# Fitting a nanobody to a mixed polar and hydrophobic site on a Sneathiella protein

A surface that mixes leucine, isoleucine and alanine with arginine and glutamate poses an awkward chemical problem: a binder has to cover the greasy parts without stranding a charge away from water. This site, on the Sneathiella dimethylmenaquinone methyltransferase, spread such a mixture across helices and loops.

The target sequence, possibly a single domain: MLTEGEQRLKDIEQRLRGSHSASFSEQAVEREGDEVDERLEESVTREIALIRFALERISSGEYQTCSSCGEEINEARLKALPYTTICINCAEKG

The starting nanobody (VHH): EVQLVESGGGLVQPGGSLRLSCAASGFNFRYFLMSWVRQAPGKGLEWIGRINDVGITEYNPSLESLVTISRDNSKNTLYLQMNSLRAEDTATYYCARNKDGGDLLSVEALDYWGQGTTVTVSS

Predicted structure:
Amino acid sequence: MLTEGEQRLKDIEQRLRGSHSASFSEQAVEREGDEVDERLEESVTREIALIRFALERISSGEYQTCSSCGEEINEARLKALPYTTICINCAEKG
Amino acid sequence: EVQLVESGGGLVQPGGSLRLSCAASGFNFRYFLMSWVRQAPGKGLEWIGRINDVGITEYNPSLESLVTISRDNSKNTLYLQMNSLRAEDTATYYCARNKDGGDLLSVEALDYWGQGTTVTVSS
């Protein structure tokens, strides 16, 4: 779970960086960066930051631990919501 | 209990724009994938798109240029922005919550539905 989850997050990050960063970096160097689509880049940059935060939770041993009740967060839930910090029971209790 | 209440529907002229809202309660809204679905009179359900907990969206390709889904987790509210509306966009629009662990981009991935809000596009 943790190793698989960690590798999946790293794979998503690499895909995001590869599809946007290489294109933006090449154009940004030639154009001084001002011509980049800021809305798309903001969305990608925010997701990369969230991936890095989730990876830090893996490093600290907190990724599968619900921050509300301390129980294990289901693997299927983390696959669908890779950045969540709470289990389904706490998520449903409002 | 889970409640989803849509609002913002009404009569709008062709070419117009409309923003629908969905107020969520009874669960921790910020930790769920959410979707919009519509149903034109006499037609089947049409999945519009979904948004994950951090604002990343996926859309029905046929509608992608017409709609934008967003969410405000601090207000427990889901939004659907629609632009350049046409008569065929007349429908009841539903807010829905995605099942936990689901990965389908369809109505089968949804477990709780609102009552719907009706949008009529007519001059």
């Amino acid at each position: 779970m943790l190793t698989e989850g960690e590798q999946r997050l790293k794979d998503i990050e690499q895909r995001l960086r590869g599809s946007h960063s290489a294109s933006f970096s090449e154009q940004a160097v030639e154009r001084e960066g001002d011509e980049v689509d800021e809305r798309l880049e903001e969305s990608v940059t925010r997701e990369i930051a969230l991936i890095r935060f989730a990876l830090e939770r893996i490093s600290s041993g907190e990724y599968q631990t619900c921050s509300s009740c301390g129980e294990e967060i289901n693997e299927a839930r983390l696959k669908a919501l890779p950045y969540t910090t709470i289990c389904i029971n706490c998520a449903e209790k409002g | 209990e889970v409640q989803l209440v849509e609002s913002g529907g009404g009569l709008v002229q062709p070419g117009g724009s409309l923003r629908l809202s969905c107020a969520a309660s009874g669960f921790n809204f910020r930790y769920f994938l959410m979707s919009w679905v519509r149903q034109a009179p006499g037609k089947g359900l049409e999945w519009i798109g979904r948004i994950n907990d951090v604002g990343i969206t996926e859309y029905n390709p046929s509608l992608e240029s017409l709609v934008t889904i967003s969410r405000d987790n601090s207000k427990n509210t889901l939004y659907l922005q629609m632009n350049s509306l046409r008569a065929e966009d007349t429908a009841t629009y539903y807010c829905a919550r995605n099942k936990d662990g689901g990965d389908l981009l369809s109505v089968e991935a949804l477990d709780y539905w609102g009552q719907g809000t009706t949008v009529t596009v007519s001059s």

All structures and outcomes were computed rather than measured, with each effect inferred by comparing predicted interfaces. Each variant made one replacement in the current lead, the best design up to that point. Numbering is sequential along each chain and follows no antibody scheme.

## 1. F32->N

F32, in the binder's CDR1, lay against target I88, A91 and E92. Versus the starting design, the F32->N variant was probably the weaker binder, and it was set aside. It could not be placed on the target with confidence, but a small polar amide was presumably a poor substitute for a ring covering nonpolar surface.

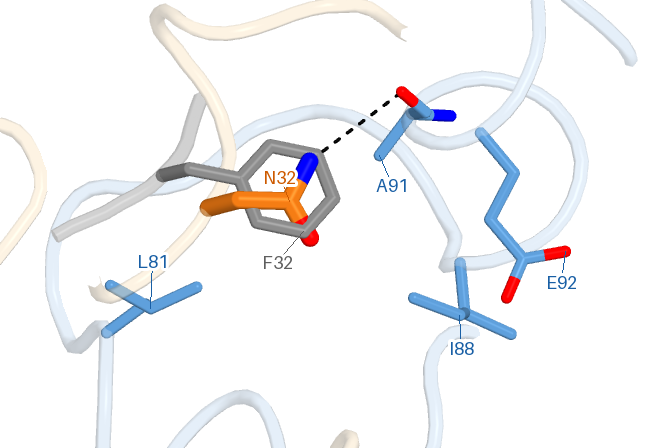
F32->N, with the old side chain in gray, the new one in orange, and target L81, I88, A91 and E92 in blue. Here and below, any dashes link polar atoms that lie close in one sampled model; the text counts only contacts that most of the models share.

## 2. L33->I

Next along CDR1, L33 contacted target L81. When L33->I was introduced, predicted binding improved greatly, and this variant became the current lead.

I33 still met L81, and the new contacts appeared elsewhere: binder N28 hydrogen-bonded to the backbone of target K93, and binder Y31 reached target A91. Isoleucine branches closer to the backbone than leucine does, which may have seated the whole loop better.

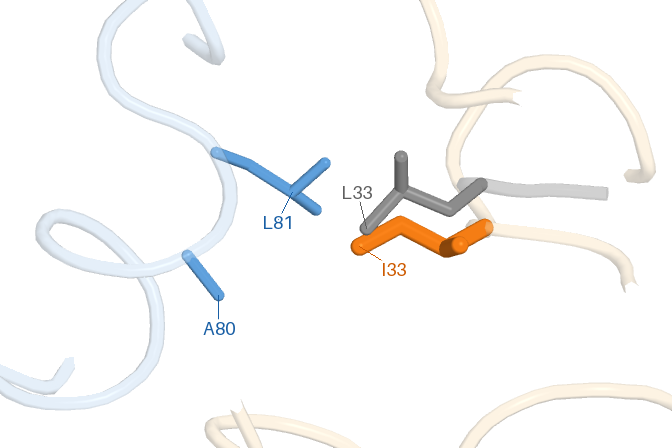
L33->I beside target A80 and L81.

## 3. G102->S

G102 in CDR3 only grazed target A80. Set against the current lead, the G102->S variant was predicted to bind tighter, so the serine was carried forward. Its contact with A80 was just as marginal, leaving the gain unexplained, although serine may have made the loop less floppy.

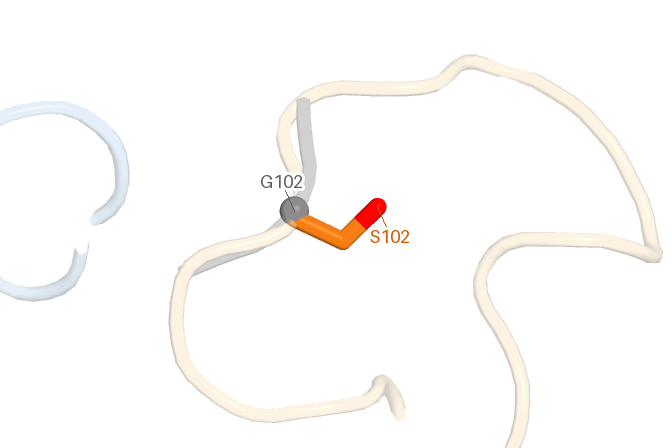
G102->S, with no target residue near enough to draw.

## 4. G101->Q

The neighboring CDR3 glycine, G101, brushed target A76, R77 and A80. The prediction put G101->Q far behind the current lead. No reliable bound arrangement emerged. Glycine needs little room and allows unusual backbone angles, and either property could have mattered here.

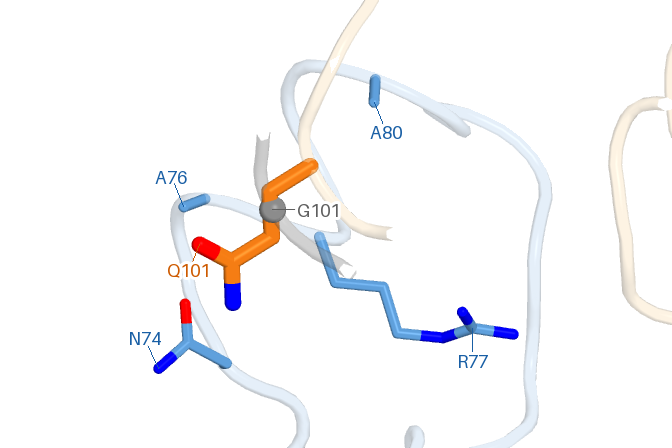
G101->Q with target N74, A76, R77 and A80.

## 5. D53->N

D53 in CDR2 rested against target L81. After D53->N, modelled binding deteriorated sharply, and the binder's position became uncertain. Asparagine is nearly the same size as aspartate, so the loss pointed to the carboxylate's charge or hydrogen bonding, though contact with a leucine would explain neither.

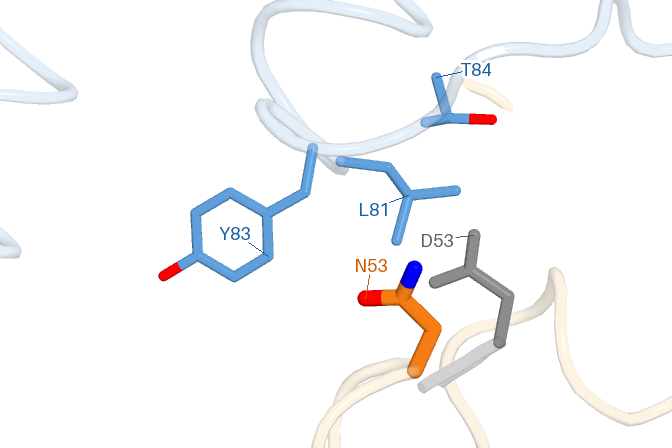
D53->N near target L81, Y83 and T84.

## 6. D100->I

D100 in CDR3 touched target R77 and I88 and formed a salt bridge with the arginine. Versus the current lead, the D100->I variant was predicted to be a much weaker binder. Its placement was too uncertain to read contacts from, but isoleucine cannot pair with a positive charge, making the salt bridge the likely loss.

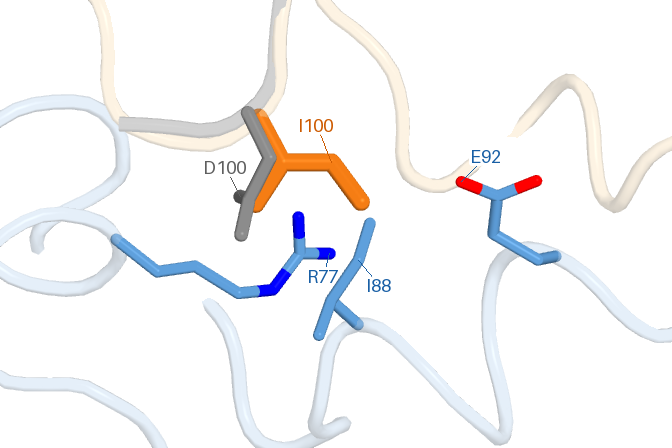
D100->I laid onto the earlier design's pose, with target R77, I88 and E92.

## 7. Y31->M

Y31 in CDR1 leaned on target I86 and A91 and made a backbone hydrogen bond to target R77. With Y31->M introduced, computed binding declined steeply.

M31 kept all of those contacts, but binder N28 lost its hydrogen bond to the backbone of target C90. A flexible methionine may have supported the loop less well than a broad, rigid ring.

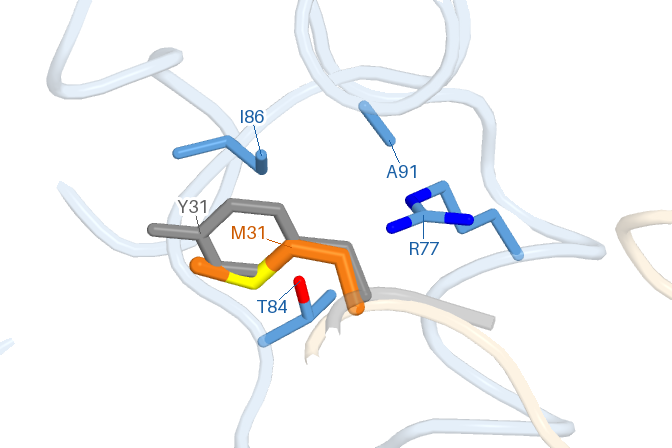
Y31->M among target R77, T84, I86 and A91.

## 8. N28->G

N28 in CDR1 hydrogen-bonded to the backbone of target C90 and K93, touched A91 and G94, and shared a backbone-to-backbone hydrogen bond with A91. Compared with the current lead, N28->G was predicted to bind tighter, and it joined I33 and S102 in the new lead.

Only the backbone bond to A91 survived, so the contacts alone did not explain the gain. Perhaps the asparagine's bonds had not repaid the cost of shedding water, or glycine let the backbone settle more comfortably.

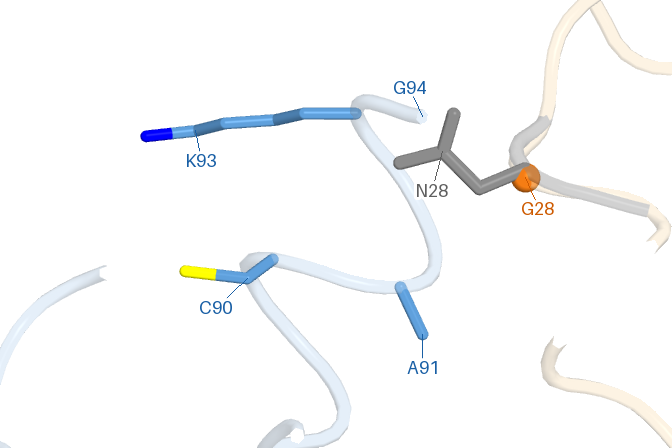
N28->G alongside target C90, A91, K93 and G94.

## 9. G101->M

Binder G101 had only glancing contact with target A76, R77 and A80. If tested, G101->M would be expected to come out behind the current lead, so glycine stayed.

M101 made fuller contact, with target N74, A76 and R77, and cost less than glutamine had. That both replacements lost ground suggested that a long side chain here crowded the interface or strained the loop.

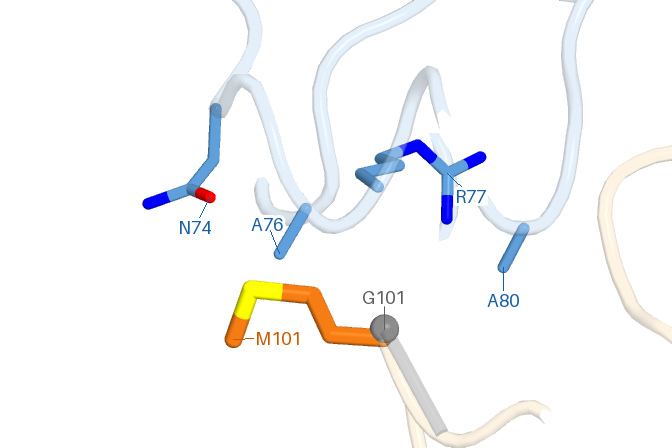
G101->M with target N74, A76, R77 and A80.

## 10. G26->Y

G26 in CDR1 lay just within reach of target E92. Predicted binding after G26->Y remained comparable, and the current lead was kept. The tyrosine also scarcely met E92, so its ring probably had little to do at this edge of the site.

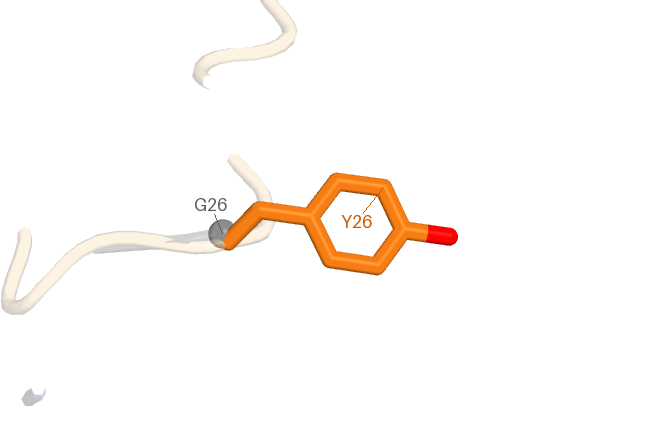
G26->Y, with no target residue close enough to show.

## 11. Y31->W

Binder Y31 covered target I86 and A91 while its backbone bonded to target R77. Versus the current lead, the Y31->W variant was probably an equally good binder, and tyrosine was retained. W31 preserved the same contacts. Taken with the methionine result, this suggested a preference for an aromatic ring, with no particular need for the tyrosine hydroxyl.

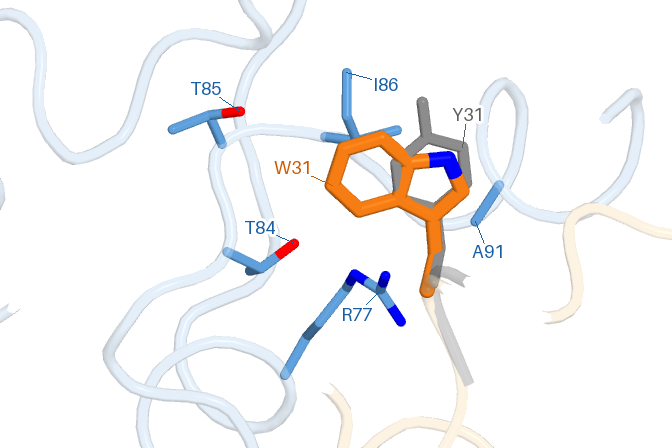
Y31->W among target R77, T84, T85, I86 and A91.

## 12. D53->S

Binder D53 sat against target L81. When D53->S was introduced, predicted binding fell a long way. The shorter serine hardly reached L81, but size could not account for the similar loss with asparagine. Both replacements removed the carboxylate, which may have helped organize CDR2.

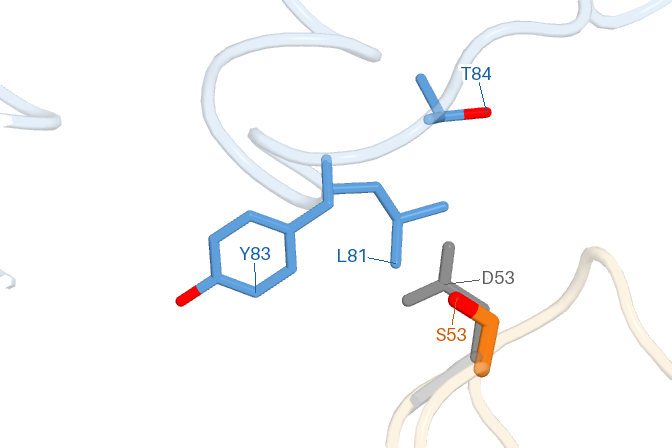
D53->S near target L81, Y83 and T84.

## 13. V54->L

V54 in CDR2 nestled against target L50 and Y83. Next to the current lead, the V54->L variant was computed to bind far more weakly. L54 met the same residues, so the contacts offered no explanation. Leucine is longer and branches farther out, and it may have fitted poorly in a space suited to valine.

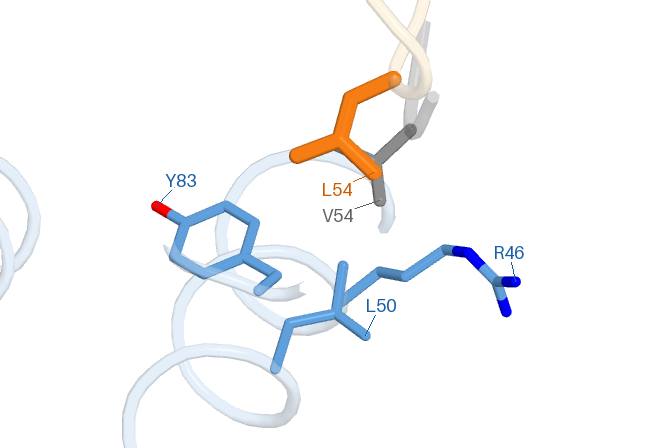
V54->L with target R46, L50 and Y83.

## 14. D100->F

Binder D100 paired its charge with target R77 and also contacted I88. In the prediction, D100->F came out far behind the current lead. The ring lay against target N74, R77 and I88, but the salt bridge was gone, and the extra bulk apparently could not make up for it.

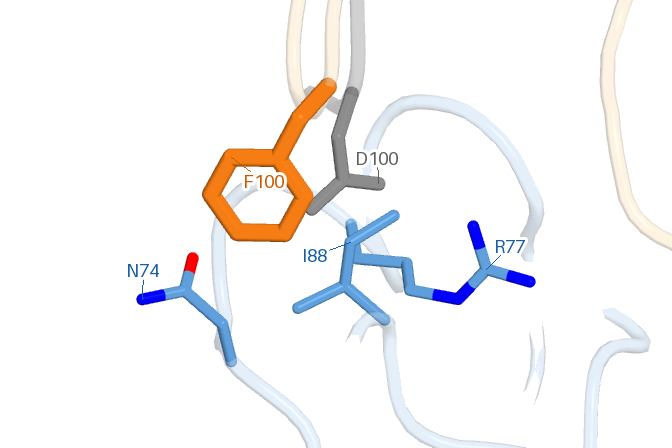
D100->F beside target N74, R77 and I88.

## 15. D100->Y

D100->Y put a hydroxyl-bearing ring in place of the same aspartate, the partner of target R77 and neighbor of I88. Modelled binding deteriorated severely. Y100 touched target N74 and I88 but no longer engaged R77. As with isoleucine and phenylalanine, the missing negative charge was the simplest explanation.

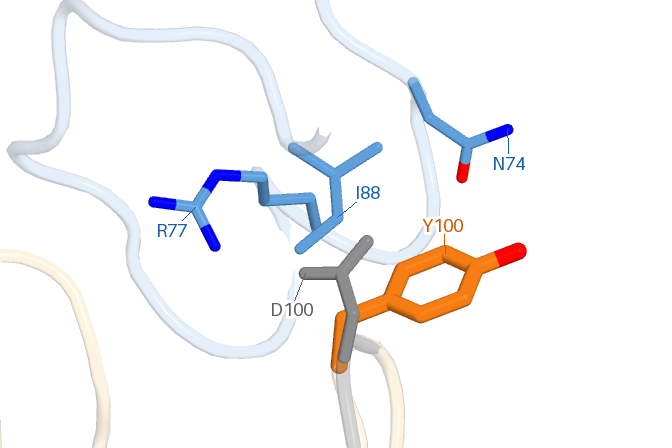
D100->Y beside target N74, R77 and I88.

## 16. I56->N

I56 in CDR2 rested on target E47. The I56->N variant was predicted to bind about as well as the current lead and was not carried forward. N56 hydrogen-bonded to E47, seemingly an even trade of a nonpolar contact for a polar one.

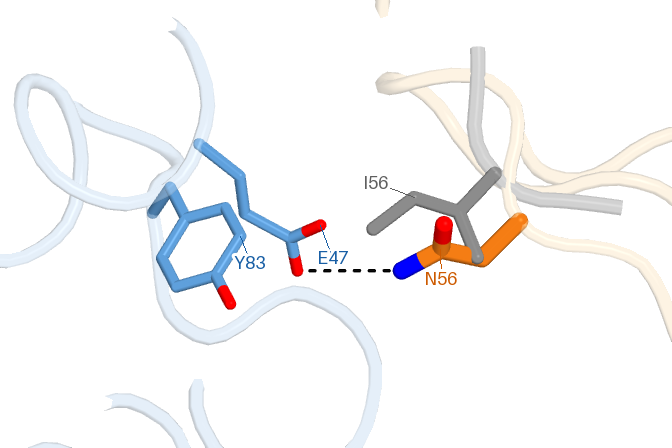
I56->N with target E47 and Y83.

## 17. G26->L

Binder G26 only skimmed target E92. With G26->L introduced, predicted binding held steady, and the current lead stood. Leucine engaged E92 no more than glycine or tyrosine had, consistent with a position largely outside the interface.

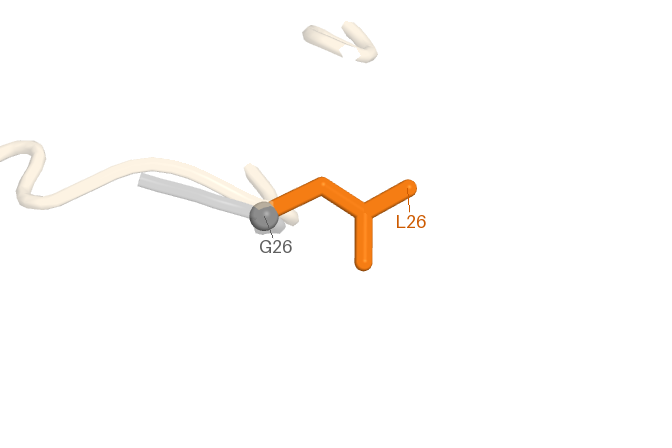
G26->L, with no target residue within drawing range.

## 18. F32->R

Binder F32 spanned target I88, A91 and E92. Against the current lead, the F32->R variant was expected to bind more weakly, so phenylalanine stayed.

R32 kept contact with I88 and formed a salt bridge with E92, while binder I33 picked up target A80. However, binder R97 lost its own salt bridge to E92, and binder G28 lost its backbone bond to A91. The new arginine appeared to take over an existing charge pair while disturbing CDR1.

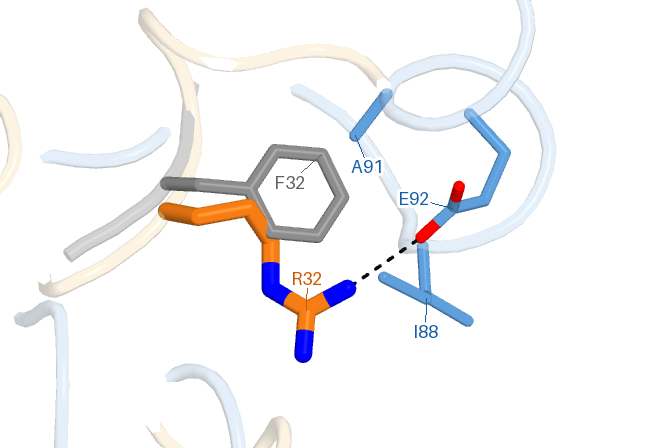
F32->R with target I88, A91 and E92.

## The final design and what this target wants

The best design overall was variant 8, which combined L33->I, G102->S and N28->G and was predicted to bind far better than the start.

Its sequence: EVQLVESGGGLVQPGGSLRLSCAASGFGFRYFIMSWVRQAPGKGLEWIGRINDVGITEYNPSLESLVTISRDNSKNTLYLQMNSLRAEDTATYYCARNKDGSDLLSVEALDYWGQGTTVTVSS

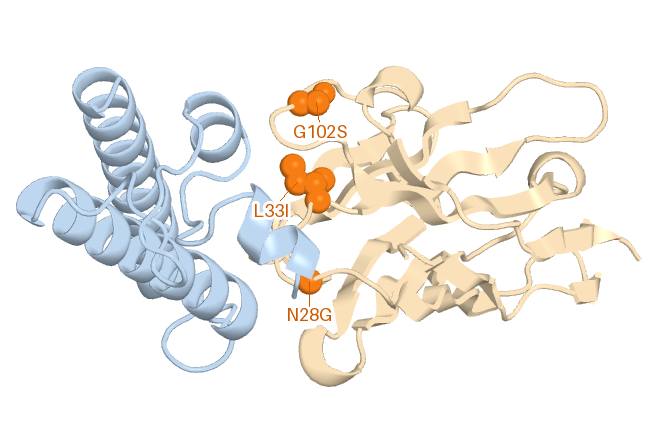
The final complex, with the target in pale blue, the binder in pale orange, and side chains that differ from the start as orange spheres.

In the binder's CDR1, the predictions favored aromatic cover for target I86, I88 and A91: tyrosine or tryptophan at 31 and phenylalanine at 32. Isoleucine at 33, against target L81, gave the largest gain. Glycine at 28 was enough to keep the backbone bond to target A91.

In CDR2, they favored aspartate at 53 and a compact valine at 54, the latter against target L50 and Y83. In CDR3, they favored aspartate at 100 to pair with target R77, followed by glycine at 101 and serine at 102. Binder R97 supplied the salt bridge to target E92, although it was never varied. Binder positions 26 and 56 tolerated the replacements tried.

The changes to avoid, going by these predictions, were removing the charge at binder 53 or 100, giving up the ring at 31 or 32, and adding length at 54 or 101. Extra contacts were no guarantee of improvement, and replacements that looked conservative produced some of the largest predicted effects in both directions.